Changes to a minibinder against a metallo-beta-lactamase domain protein

The target was a metallo-beta-lactamase domain-containing protein from the Terrabacteria group.

Target sequence: MKLTENIYLVGGGPFGLSHEFDSSIYLVDCGNDFVLIDTGAGIDTYKIIDNVKKDGLNPEKISYIFLTHSHADHSSGAAELQKKLGAEVCISEIEADLLSSDDEKKLQLDVAKRSGLYSPDYTFKPCKASKLLKHNALIKVGKFTFRSIVVPGHSKGSICYYAELPEGKTLFTGDVVFFDGAIGLLNCEGSSLSDYREYINRIEDLNIEILLPGHFVFSLSNSDRHIKKAINSLRLLGIPKNFI

Starting binder sequence: GDWLLLIHLEKKDGDSVTIVARGIKGKKKPKIFIAKDFTENPEEFLKRIDNLDIEELLSFMFDGDMTEESAEKIKERLQKRFPDLDVRVTVRQL

Backbone model:
Amino acid sequence: MKLTENIYLVGGGPFGLSHEFDSSIYLVDCGNDFVLIDTGAGIDTYKIIDNVKKDGLNPEKISYIFLTHSHADHSSGAAELQKKLGAEVCISEIEADLLSSDDEKKLQLDVAKRSGLYSPDYTFKPCKASKLLKHNALIKVGKFTFRSIVVPGHSKGSICYYAELPEGKTLFTGDVVFFDGAIGLLNCEGSSLSDYREYINRIEDLNIEILLPGHFVFSLSNSDRHIKKAINSLRLLGIPKNFI
Amino acid sequence: GDWLLLIHLEKKDGDSVTIVARGIKGKKKPKIFIAKDFTENPEEFLKRIDNLDIEELLSFMFDGDMTEESAEKIKERLQKRFPDLDVRVTVRQL
């Protein structure tokens, strides 16, 4: 589904676009090349490709897959898409070992299953990343440049991807910040309120117009208010608004 | 069948609303996601948008598929109601 001039929503379980376990999955039309942001849970991954085709786009132009983090609902489709499309899979260097792991306990998948996020028989599909990203890495794709902004808090290596598109300054936040300034804090290893407080300023003053999170509704204009709300909440003594 | 509808209403100087509606075959009411995005002084825009009943706007579409023709009718109704706004309506069959 086309959202803006260059941005498409091509997956998301709550939207009915793809498997029910999938996070939101975005595509950016960069001209001769496309970027896919996240890959879903690795179930019925062909639906993502079908959605790209239904939007009148050639999925073979997907030359990059940008993963926001290694959690299963974002990354478990990456191996299949990497093989099928020949796309370069990018993730934070911090989360590369988790992405390539088949250890459910190391992945916190056992906790996620007990919490009802996945069926008991669900399995993570490991992927070896093509490129490991550092904080503030720049990646040129076609006519656009993306900046990887590492913001620990939801996970140790969560990335917000920033781009200055013709339609406005855009931030793909994964599970770092959601609509209305909610944060993505989990009661699991790698998720930390103190990390949120320390690193959230890395996305301060970007003055974004477009916010594209991994869950819930997105925002297509004047989106910087959501970032400001999250930052202000994290500077106070109270517990910030959380996504769950 | 099932469908996904995007409605985006934007004022030239910054205030906007984004609505995503998911229709499910056999259910009477769509699942609705709403994002309201405002500049510093949204009072007039809020009053106009808060009176918008999305379920009523979509009610003429019950029992039918959300087609491109349906999306154009929704766009025309919204543009008539909000002649000063940029109105975008996009549909996807699921």
């Amino acid at each position: 589904m086309k959202l803006t001039e260059n941005i498409y929503l091509v997956g998301g379980g709550p939207f009915g676009l793809s498997h029910e376990f999938d996070s939101s999955i975005y595509l950016v039309d960069c001209g001769n090349d496309f970027v896919l942001i996240d890959t879903g849970a690795g179930i019925d991954t062909y639906k993502i490709i079908d959605n790209v085709k239904k939007d009148g786009l050639n999925p073979e132009k997907i030359s990059y897959i940008f993963l926001t983090h290694s959690h299963a609902d974002h990354s478990s489709g990456a191996a299949e898409l990497q093989k099928k499309l020949g796309a370069e899979v990018c993730i934070s260097e911090i989360e590369a070992d988790l992405l390539s792991s088949d250890d459910e306990k190391k992945l916190q998948l056992d906790v996620a299953k007990r919490s009802g996020l996945y069926s008991p028989d669900y399995t993570f599909k490991p992927c070896k990343a093509s490129k490991l990203l550092k904080h503030n890495a720049l990646i040129k794709v076609g006519k656009f440049t993306f900046r990887s902004i590492v913001v620990p808090g939801h996970s140790k290596g969560s990335i917000c991807y920033y781009a200055e598109l013709p339609e406005g300054k855009t931030l793909f936040t994964g599970d770092v910040v959601f609509f209305d300034g909610a944060i993505g804090l989990l009661n699991c290893e790698g998720s930390s309120l103190s990390d949120y407080r320390e690193y959230i300023n890395r996305i301060e003053d970007l003055n974004i117009e477009i916010l594209l999170p991994g869950h819930f509704v997105f925002s297509l204009s004047n989106s910087d208010r959501h970032i400001k709300k999250a930052i202000n909440s994290l500077r106070l003594l109270g517990i910030p608004k959380n996504f769950i | 069948g099932d469908w996904l509808l995007l409605i985006h209403l934007e004022k030239k100087d910054g205030d906007s609303v984004t609505i995503v509606a998911r229709g499910i075959k056999g259910k009477k009411k769509p699942k609705i996601f709403i994002a309201k995005d405002f500049t510093e002084n949204p009072e007039e825009f809020l009053k106009r948008i808060d009176n918008l009943d999305i379920e009523e706007l979509l009610s003429f579409m019950f029992d039918g598929d959300m087609t491109e023709e349906s999306a154009e009718k929704i766009k025309e109704r919204l543009q008539k109601r909000f002649p000063d706004l940029d109105v975008r309506v996009t549909v996807r069959q699921l």

All structures and binding outcomes here are computed predictions, and none has been checked by experiment.

The first step was K31M+R92H. Binder K31, on strand 3, grazed target P14, while R92, on strand 4, lay against target M1 and K54 and formed a salt bridge with D55. Predicted binding was essentially unchanged. M31 stayed marginal, and H92 hydrogen-bonded to target D55 and rested against M1, L17, N51 and K54. These contacts may have offset the loss of the salt bridge and of binder F33's contact with target V217. The starting design remained the baseline.

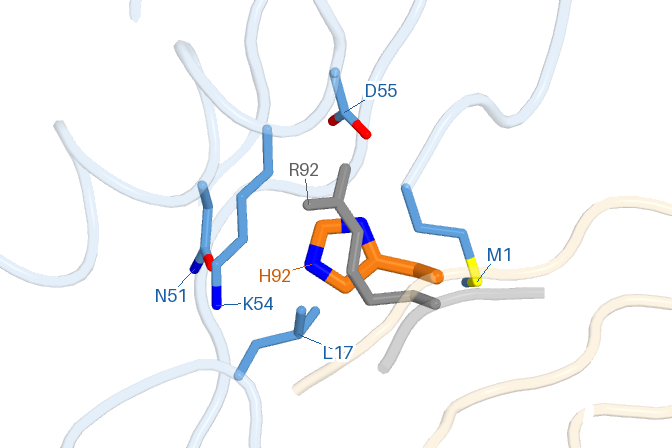
R92H beside target M1, L17, N51, K54 and D55, with the old side chain gray, the new one orange and target residues blue. Only one of the repeated predictions is pictured each time, with dashes for its possible hydrogen bonds; the text follows the consensus of the predictions, so the two can differ.

Step 2 was T90S+L94D. Binder T90, on strand 4, only brushed target M1 and K2, and the C-terminal L94 lay against target G16 and L17. This design ranked lower and was dropped. S90 gained a hydrogen bond to the backbone of target K2, but D94 left the leucine's site for target K54, and binder L4 lost contact with target F15. A carboxylate is a poor match for a nonpolar patch, which may explain the result, although the two changes were not separated.

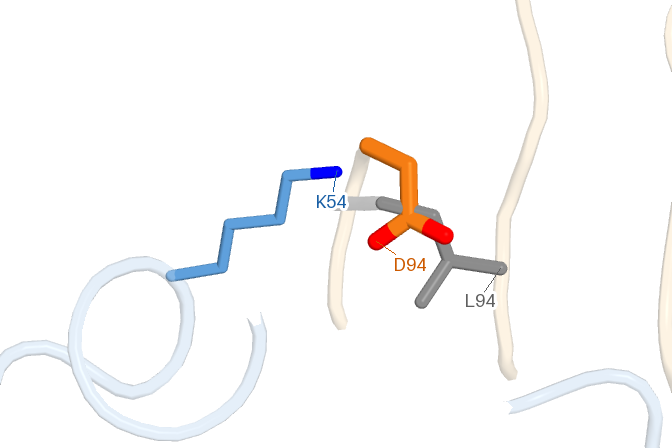
L94D with target K54, the old binder overlaid on the new pose.

Step 3 tried T90V alone, again replacing the threonine at the fringe of target M1 and K2. Predicted binding was improved, and this design became the baseline. V90 touched the same residues just as lightly, so the contacts did not explain the gain. Valine keeps the branched shape that suits a strand while exchanging a hydroxyl for a methyl, which might be preferable near a methionine.

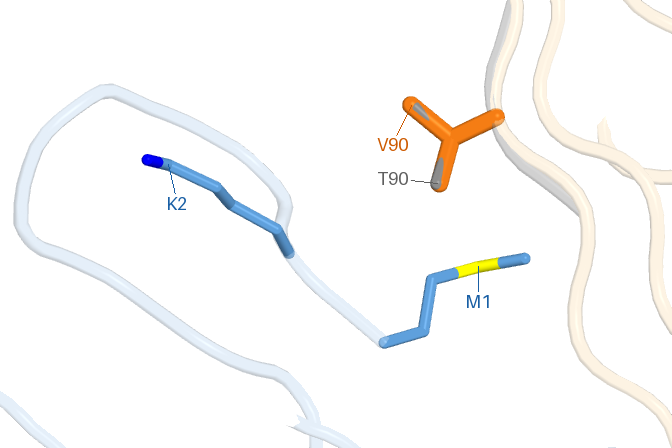
T90V next to target M1 and K2.

Step 4, L6K, changed a leucine on binder strand 1 that sat against target M1 and F218. The variant was predicted to bind much more weakly and was discarded. K6 touched target M1 and L3 and hydrogen-bonded to the L3 backbone, but it lost F218, and binder R88 lost its own bond to that backbone. The lysine probably brought a charge into a hydrophobic site that leucine had fitted well.

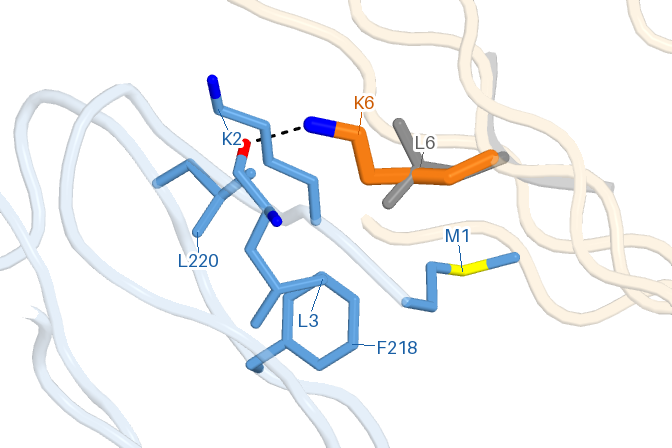
L6K among target M1, K2, L3, F218 and L220.

In step 5 the changes were E10W+K31V. Binder E10, on strand 1, had only a glancing contact with target S221, as K31 did with target P14. The design ranked about level with the baseline, which stayed in place. W10 settled against target S221, and binder H8 gained a hydrogen bond to the same serine, while V31 made no lasting contact. The extra contacts at this edge brought no net benefit.

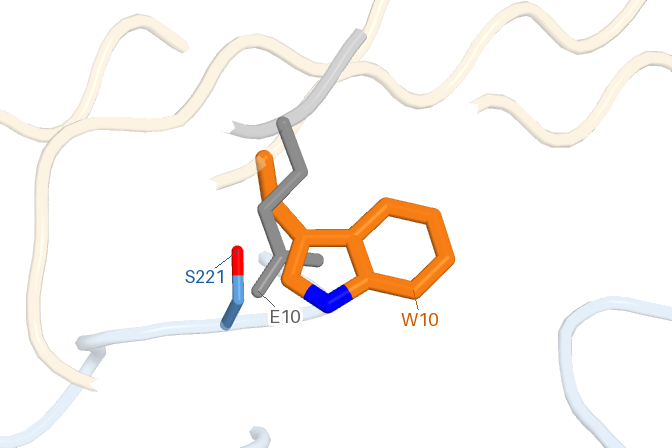
E10W beside target S221.

Step 6 combined V20L+L94H. Binder V20, on strand 2, rested on target F15 and F218, and L94 on target G16 and L17. Predicted binding was reduced, so neither change was kept. Both new residues retained those partners, and H94 added a hydrogen bond to the G16 backbone. However, binder F33 lost target P14, and a backbone bond to target R225 moved from binder K36 to F38. The longer leucine may have nudged the sheet out of place, though the histidine could also have been responsible.

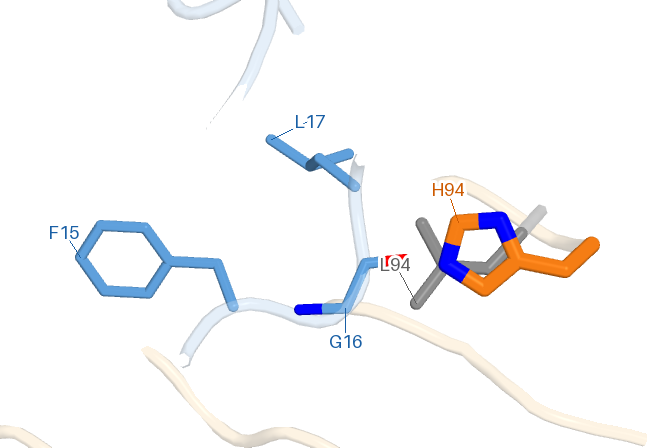
L94H near target F15, G16 and L17.

Step 7 was L4V+L94F. Binder L4, on strand 1, touched target M1, F15 and L17, the last of which it shared with L94. The pair was predicted to diminish binding and was set aside. F94 still lay against target G16 and L17, whereas V4 kept M1 and L17 but no longer reached F15. Shortening residue 4 plausibly left a gap in the hydrophobic packing, but a cost from the larger ring at 94 could not be excluded.

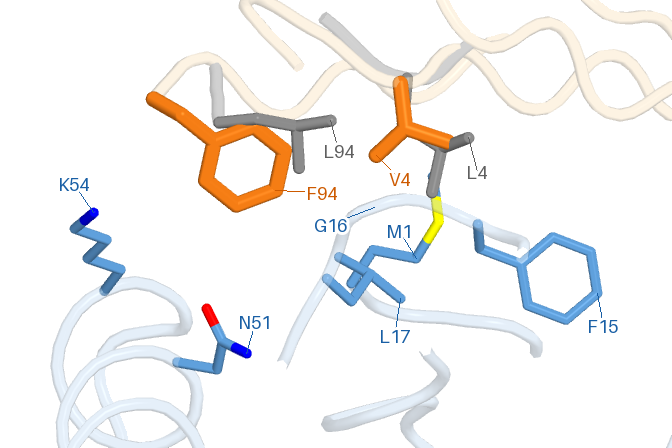
L4V+L94F with target M1, F15, G16, L17, N51 and K54.

Step 8 made the change R22I on binder strand 2. The arginine hydrogen-bonded to the backbone of target G13 and P14 and lay along F15 and G16. The design ranked far lower and was rejected. No reliable pose was obtained, so the isoleucine's contacts could not be read. Arginine can reach exposed backbone carbonyls and donate hydrogen bonds to them, and losing that ability likely removed an anchor.

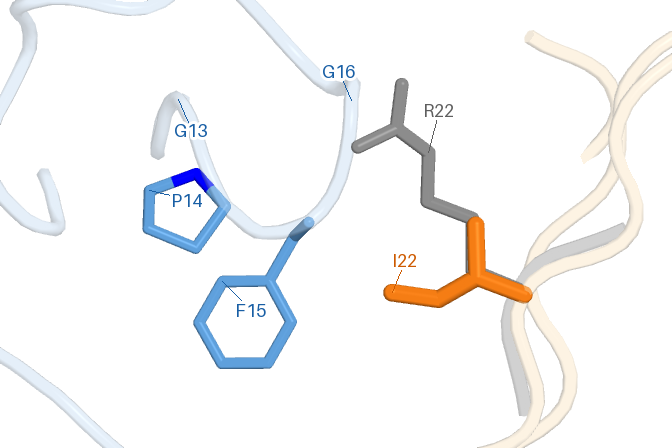
R22I with target G13, P14, F15 and G16.

Step 9, H8L, replaced a histidine on binder strand 1 that lightly touched target L220 and S221. Predicted binding was reduced, and H8 was retained. The leucine formed no persistent contact with the target, despite the hydrophobic L220 nearby. A flat, polar ring may suit this partly polar edge better than an aliphatic side chain.

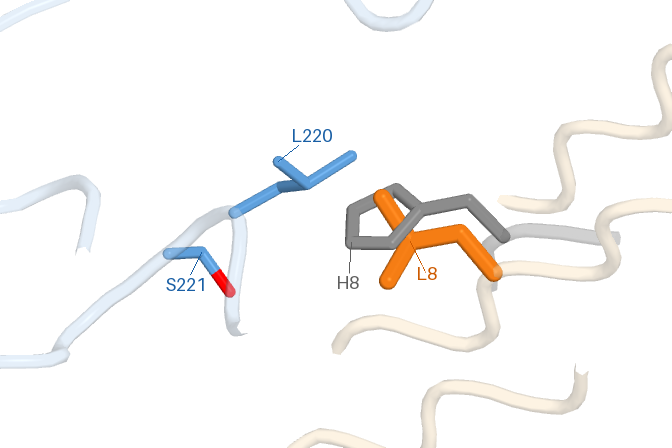
H8L near target L220 and S221.

Step 10 paired K31Q+E56D. Binder K31 skimmed target P14, and E56, on helix 2, had no regular target partner. Predicted binding was about the same, and the baseline stood. Q31 and D56 were as peripheral as the residues they replaced, although binder F33 lost its contact with target P14. Position 31 had now taken methionine, valine and glutamine in paired changes with little net effect, suggesting that it mattered little.

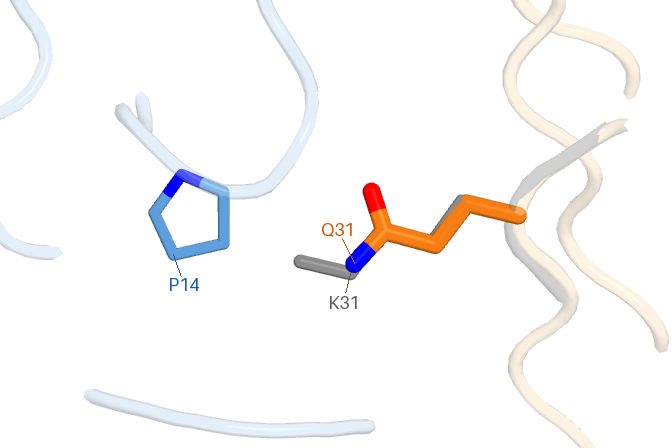
K31Q beside target P14.

Step 11 was D37N+R92Q. Binder D37, on strand 3, hydrogen-bonded to target S219 and H226 and formed a salt bridge with R225. Binder R92 lay against target M1, K54 and D55, with a hydrogen bond to the K54 backbone and a salt bridge to D55. The design was predicted to bind more tightly and became the baseline, carrying T90V with it.

N37 kept the bonds to target S219 and H226. Q92 rested on target M1 and hydrogen-bonded to its backbone and to N51, while the backbone of binder Q93 gained a bond to target K54. Both salt bridges had gone. Neutral amides can donate and accept hydrogen bonds at a lower desolvation cost than charged groups, which may have helped, but neither change could be credited alone.

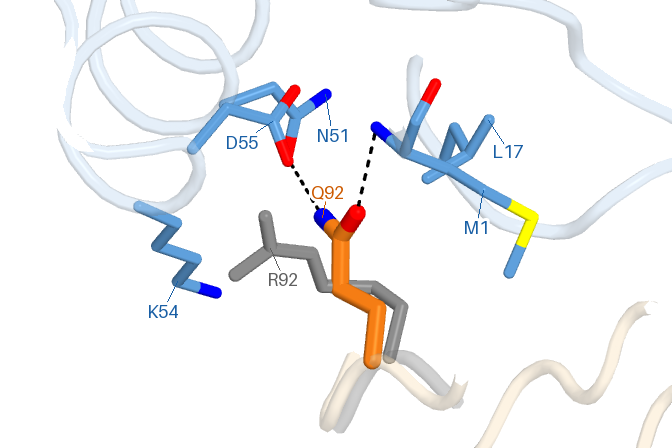
R92Q among target M1, L17, N51, K54 and D55.

Step 12 exchanged charges with E10K+K25E. Binder E10 was just within reach of target S221, and K25, in a loop, had no consistent target contact. The variant ranked lower and was not carried forward. K10 formed a salt bridge with target E209 and lay against S221, binder L6 picked up target L3, and E25 stayed clear of the target. These added contacts did not account for the decline, and either change could have caused it.

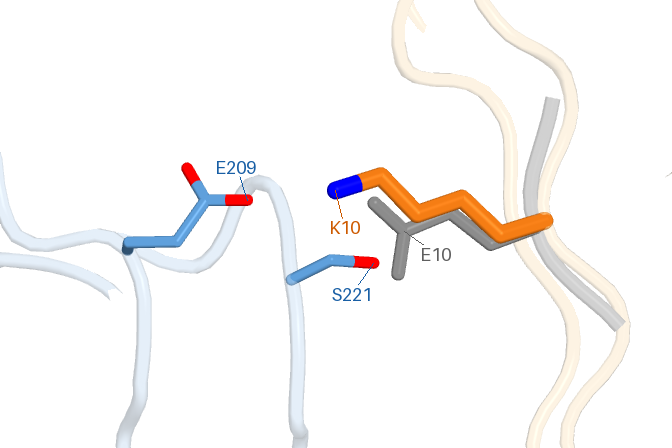
E10K with target E209 and S221.

Step 13 tested L5V+V91P. Binder L5, on strand 1, grazed target M1, while V91, on strand 4, made no stable target contact. Predicted binding was effectively unchanged, so the baseline was kept. Neither position took on a new partner. Binder G14 gained a backbone bond to target N222, but binder H8 lost target L220, and the bonds from binder Q92 and Q93 to target N51 and K54 disappeared. Proline, which lacks a backbone NH, may have disturbed the end of the strand.

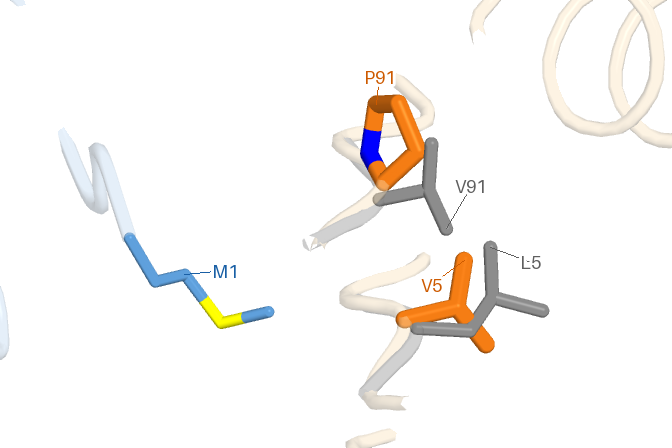
L5V+V91P with target M1.

Step 14 returned to the binder leucine lying against target M1 and F218, this time with L6F. The change was predicted to diminish binding sharply and was discarded. F6 kept both partners and added target L3 and L220, while binder Q93 lost its backbone bond to target K54. Together with L6K, this suggested that the site needed leucine's size and shape as well as its hydrophobicity. The rigid ring may have crowded its neighbors.

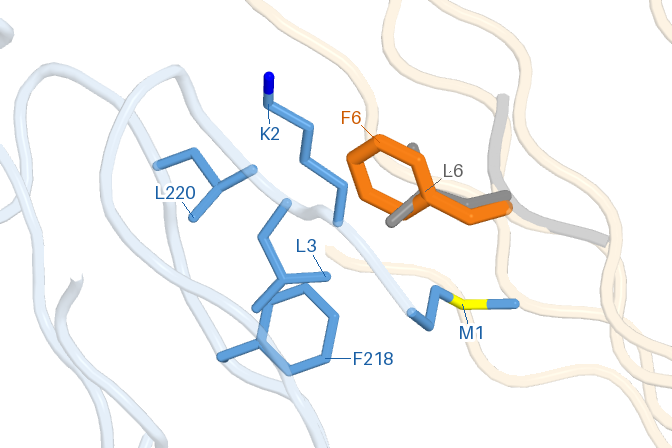
L6F among target M1, K2, L3, F218 and L220.

Step 15 was T18V, at a threonine on binder strand 2 with faint contacts to target F218 and L220. Predicted binding was greatly reduced, and T18 stayed. The complex could not be modelled with confidence, and the threonine's sparse contacts did not explain so large a loss. Since the two side chains are similar in shape, the hydroxyl may have mattered. The same exchange had been favorable at binder position 90, so its effect depended on the surroundings.

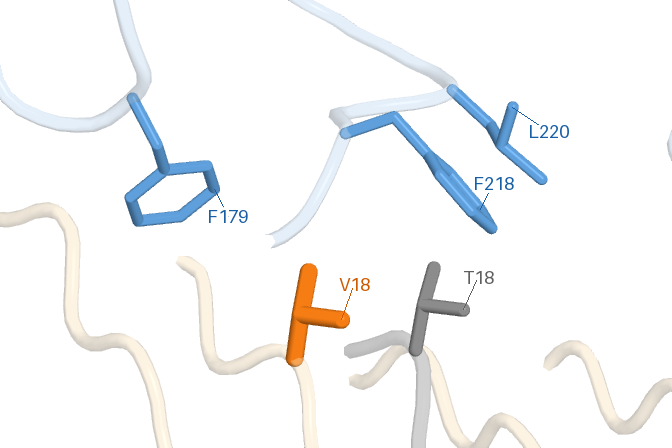
T18V near target F179, F218 and L220.

In step 16, E10I replaced the binder glutamate bordering target S221. This design ranked far below the baseline and was dropped. I10 had no sustained target contact. Elsewhere, binder L6 gained target L3 and binder G14 bonded to target N222, while binder Q93 lost its bond to target K54. These shifts offered no clear explanation, and loss of charge alone seemed insufficient, because tryptophan had been tolerated here in a paired change.

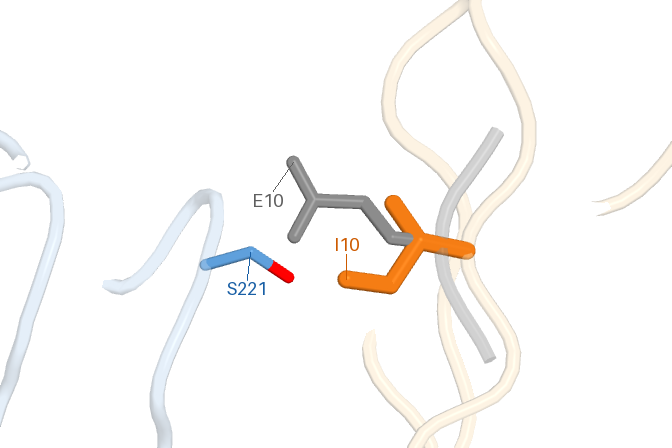
E10I beside target S221.

Step 17, N37M, changed the binder asparagine that hydrogen-bonded to target S219 and H226. The variant was predicted to bind more weakly, so N37 was retained. M37 lay against target F179, N222, R225 and H226 but made neither hydrogen bond. Aspartate and asparagine had both supplied these bonds, which suggested that a short polar side chain was worth more here than broader packing.

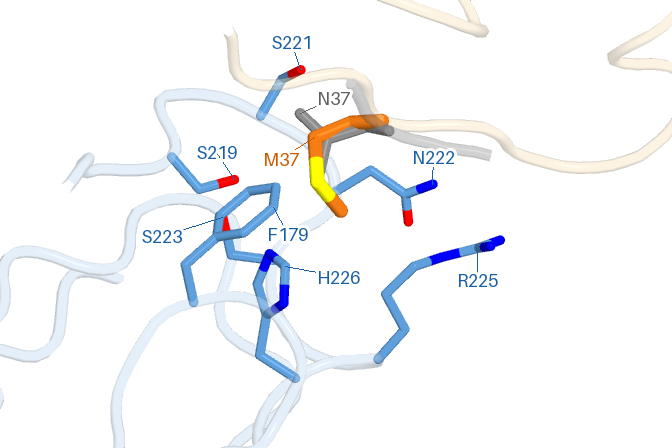
N37M among target F179, S219, S221, N222, S223, R225 and H226.

Step 18 was F38L, at a binder loop residue that brushed target N222 and R225. Predicted binding was little changed, and the baseline remained. L38 kept only a light contact with target R225, and binder G14 gained a backbone bond to target N222. The aromatic ring appeared dispensable at this margin.

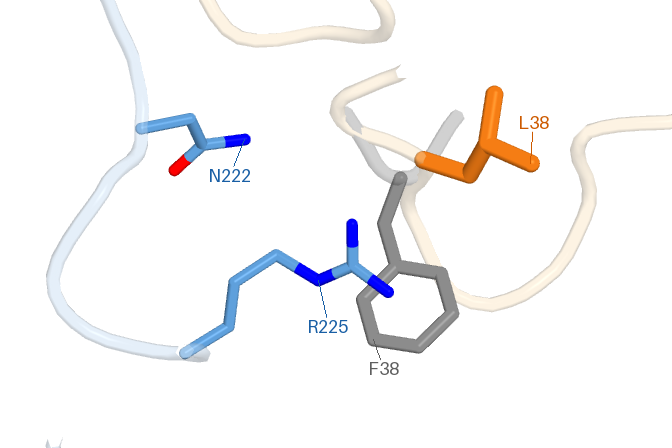
F38L near target N222 and R225.

The best design overall came from step 11 and carried D37N+T90V+R92Q. It ranked higher than the starting design, and its interface was predicted with confidence.

Final binder sequence: GDWLLLIHLEKKDGDSVTIVARGIKGKKKPKIFIAKNFTENPEEFLKRIDNLDIEELLSFMFDGDMTEESAEKIKERLQKRFPDLDVRVVVQQL

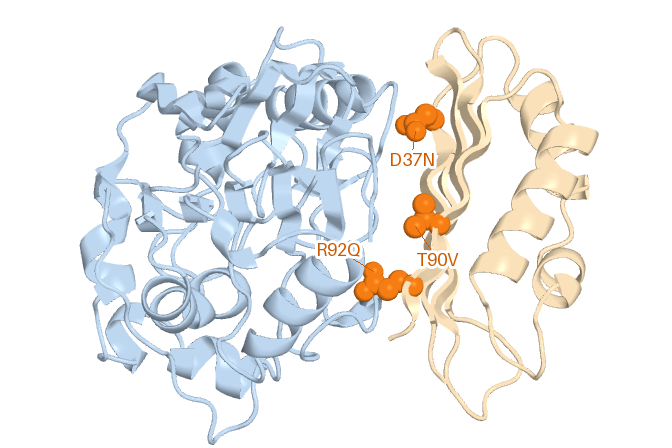
The final complex, with the target pale blue, the binder pale orange and the side chains that differ from the start shown as orange spheres.

For this target, the predictions favored a binder sheet with closely fitted hydrophobic side chains. Binder L4, L6, V20 and L94 covered the surface formed by target M1, F15, G16, L17 and F218, while binder F33 and A35 lay against target P14, F15, F179 and V217. Leucine was strongly preferred to lysine or phenylalanine at position 6. Replacements at 4, 20 and 94 also ranked lower, though only in paired changes.

Around that surface, the predictions favored well-placed polar groups: arginine at binder 22 for the backbone near target P14, a short hydrogen-bonding residue at 37 for target S219 and H226, and glutamine at 92, tested together with N37, for target M1 and N51. Binder S16 and R88 bonded to target S221 and the L3 backbone, respectively, but were never varied. Valine was preferred to threonine at binder 90, and positions 31 and 38 appeared tolerant.

The changes to avoid were charge or extra bulk at binder 6 and the aliphatic replacements tried at H8, E10, T18, R22 and N37, even where the original residue hardly met the target. Added contacts or a new salt bridge were not enough by themselves to improve predicted binding.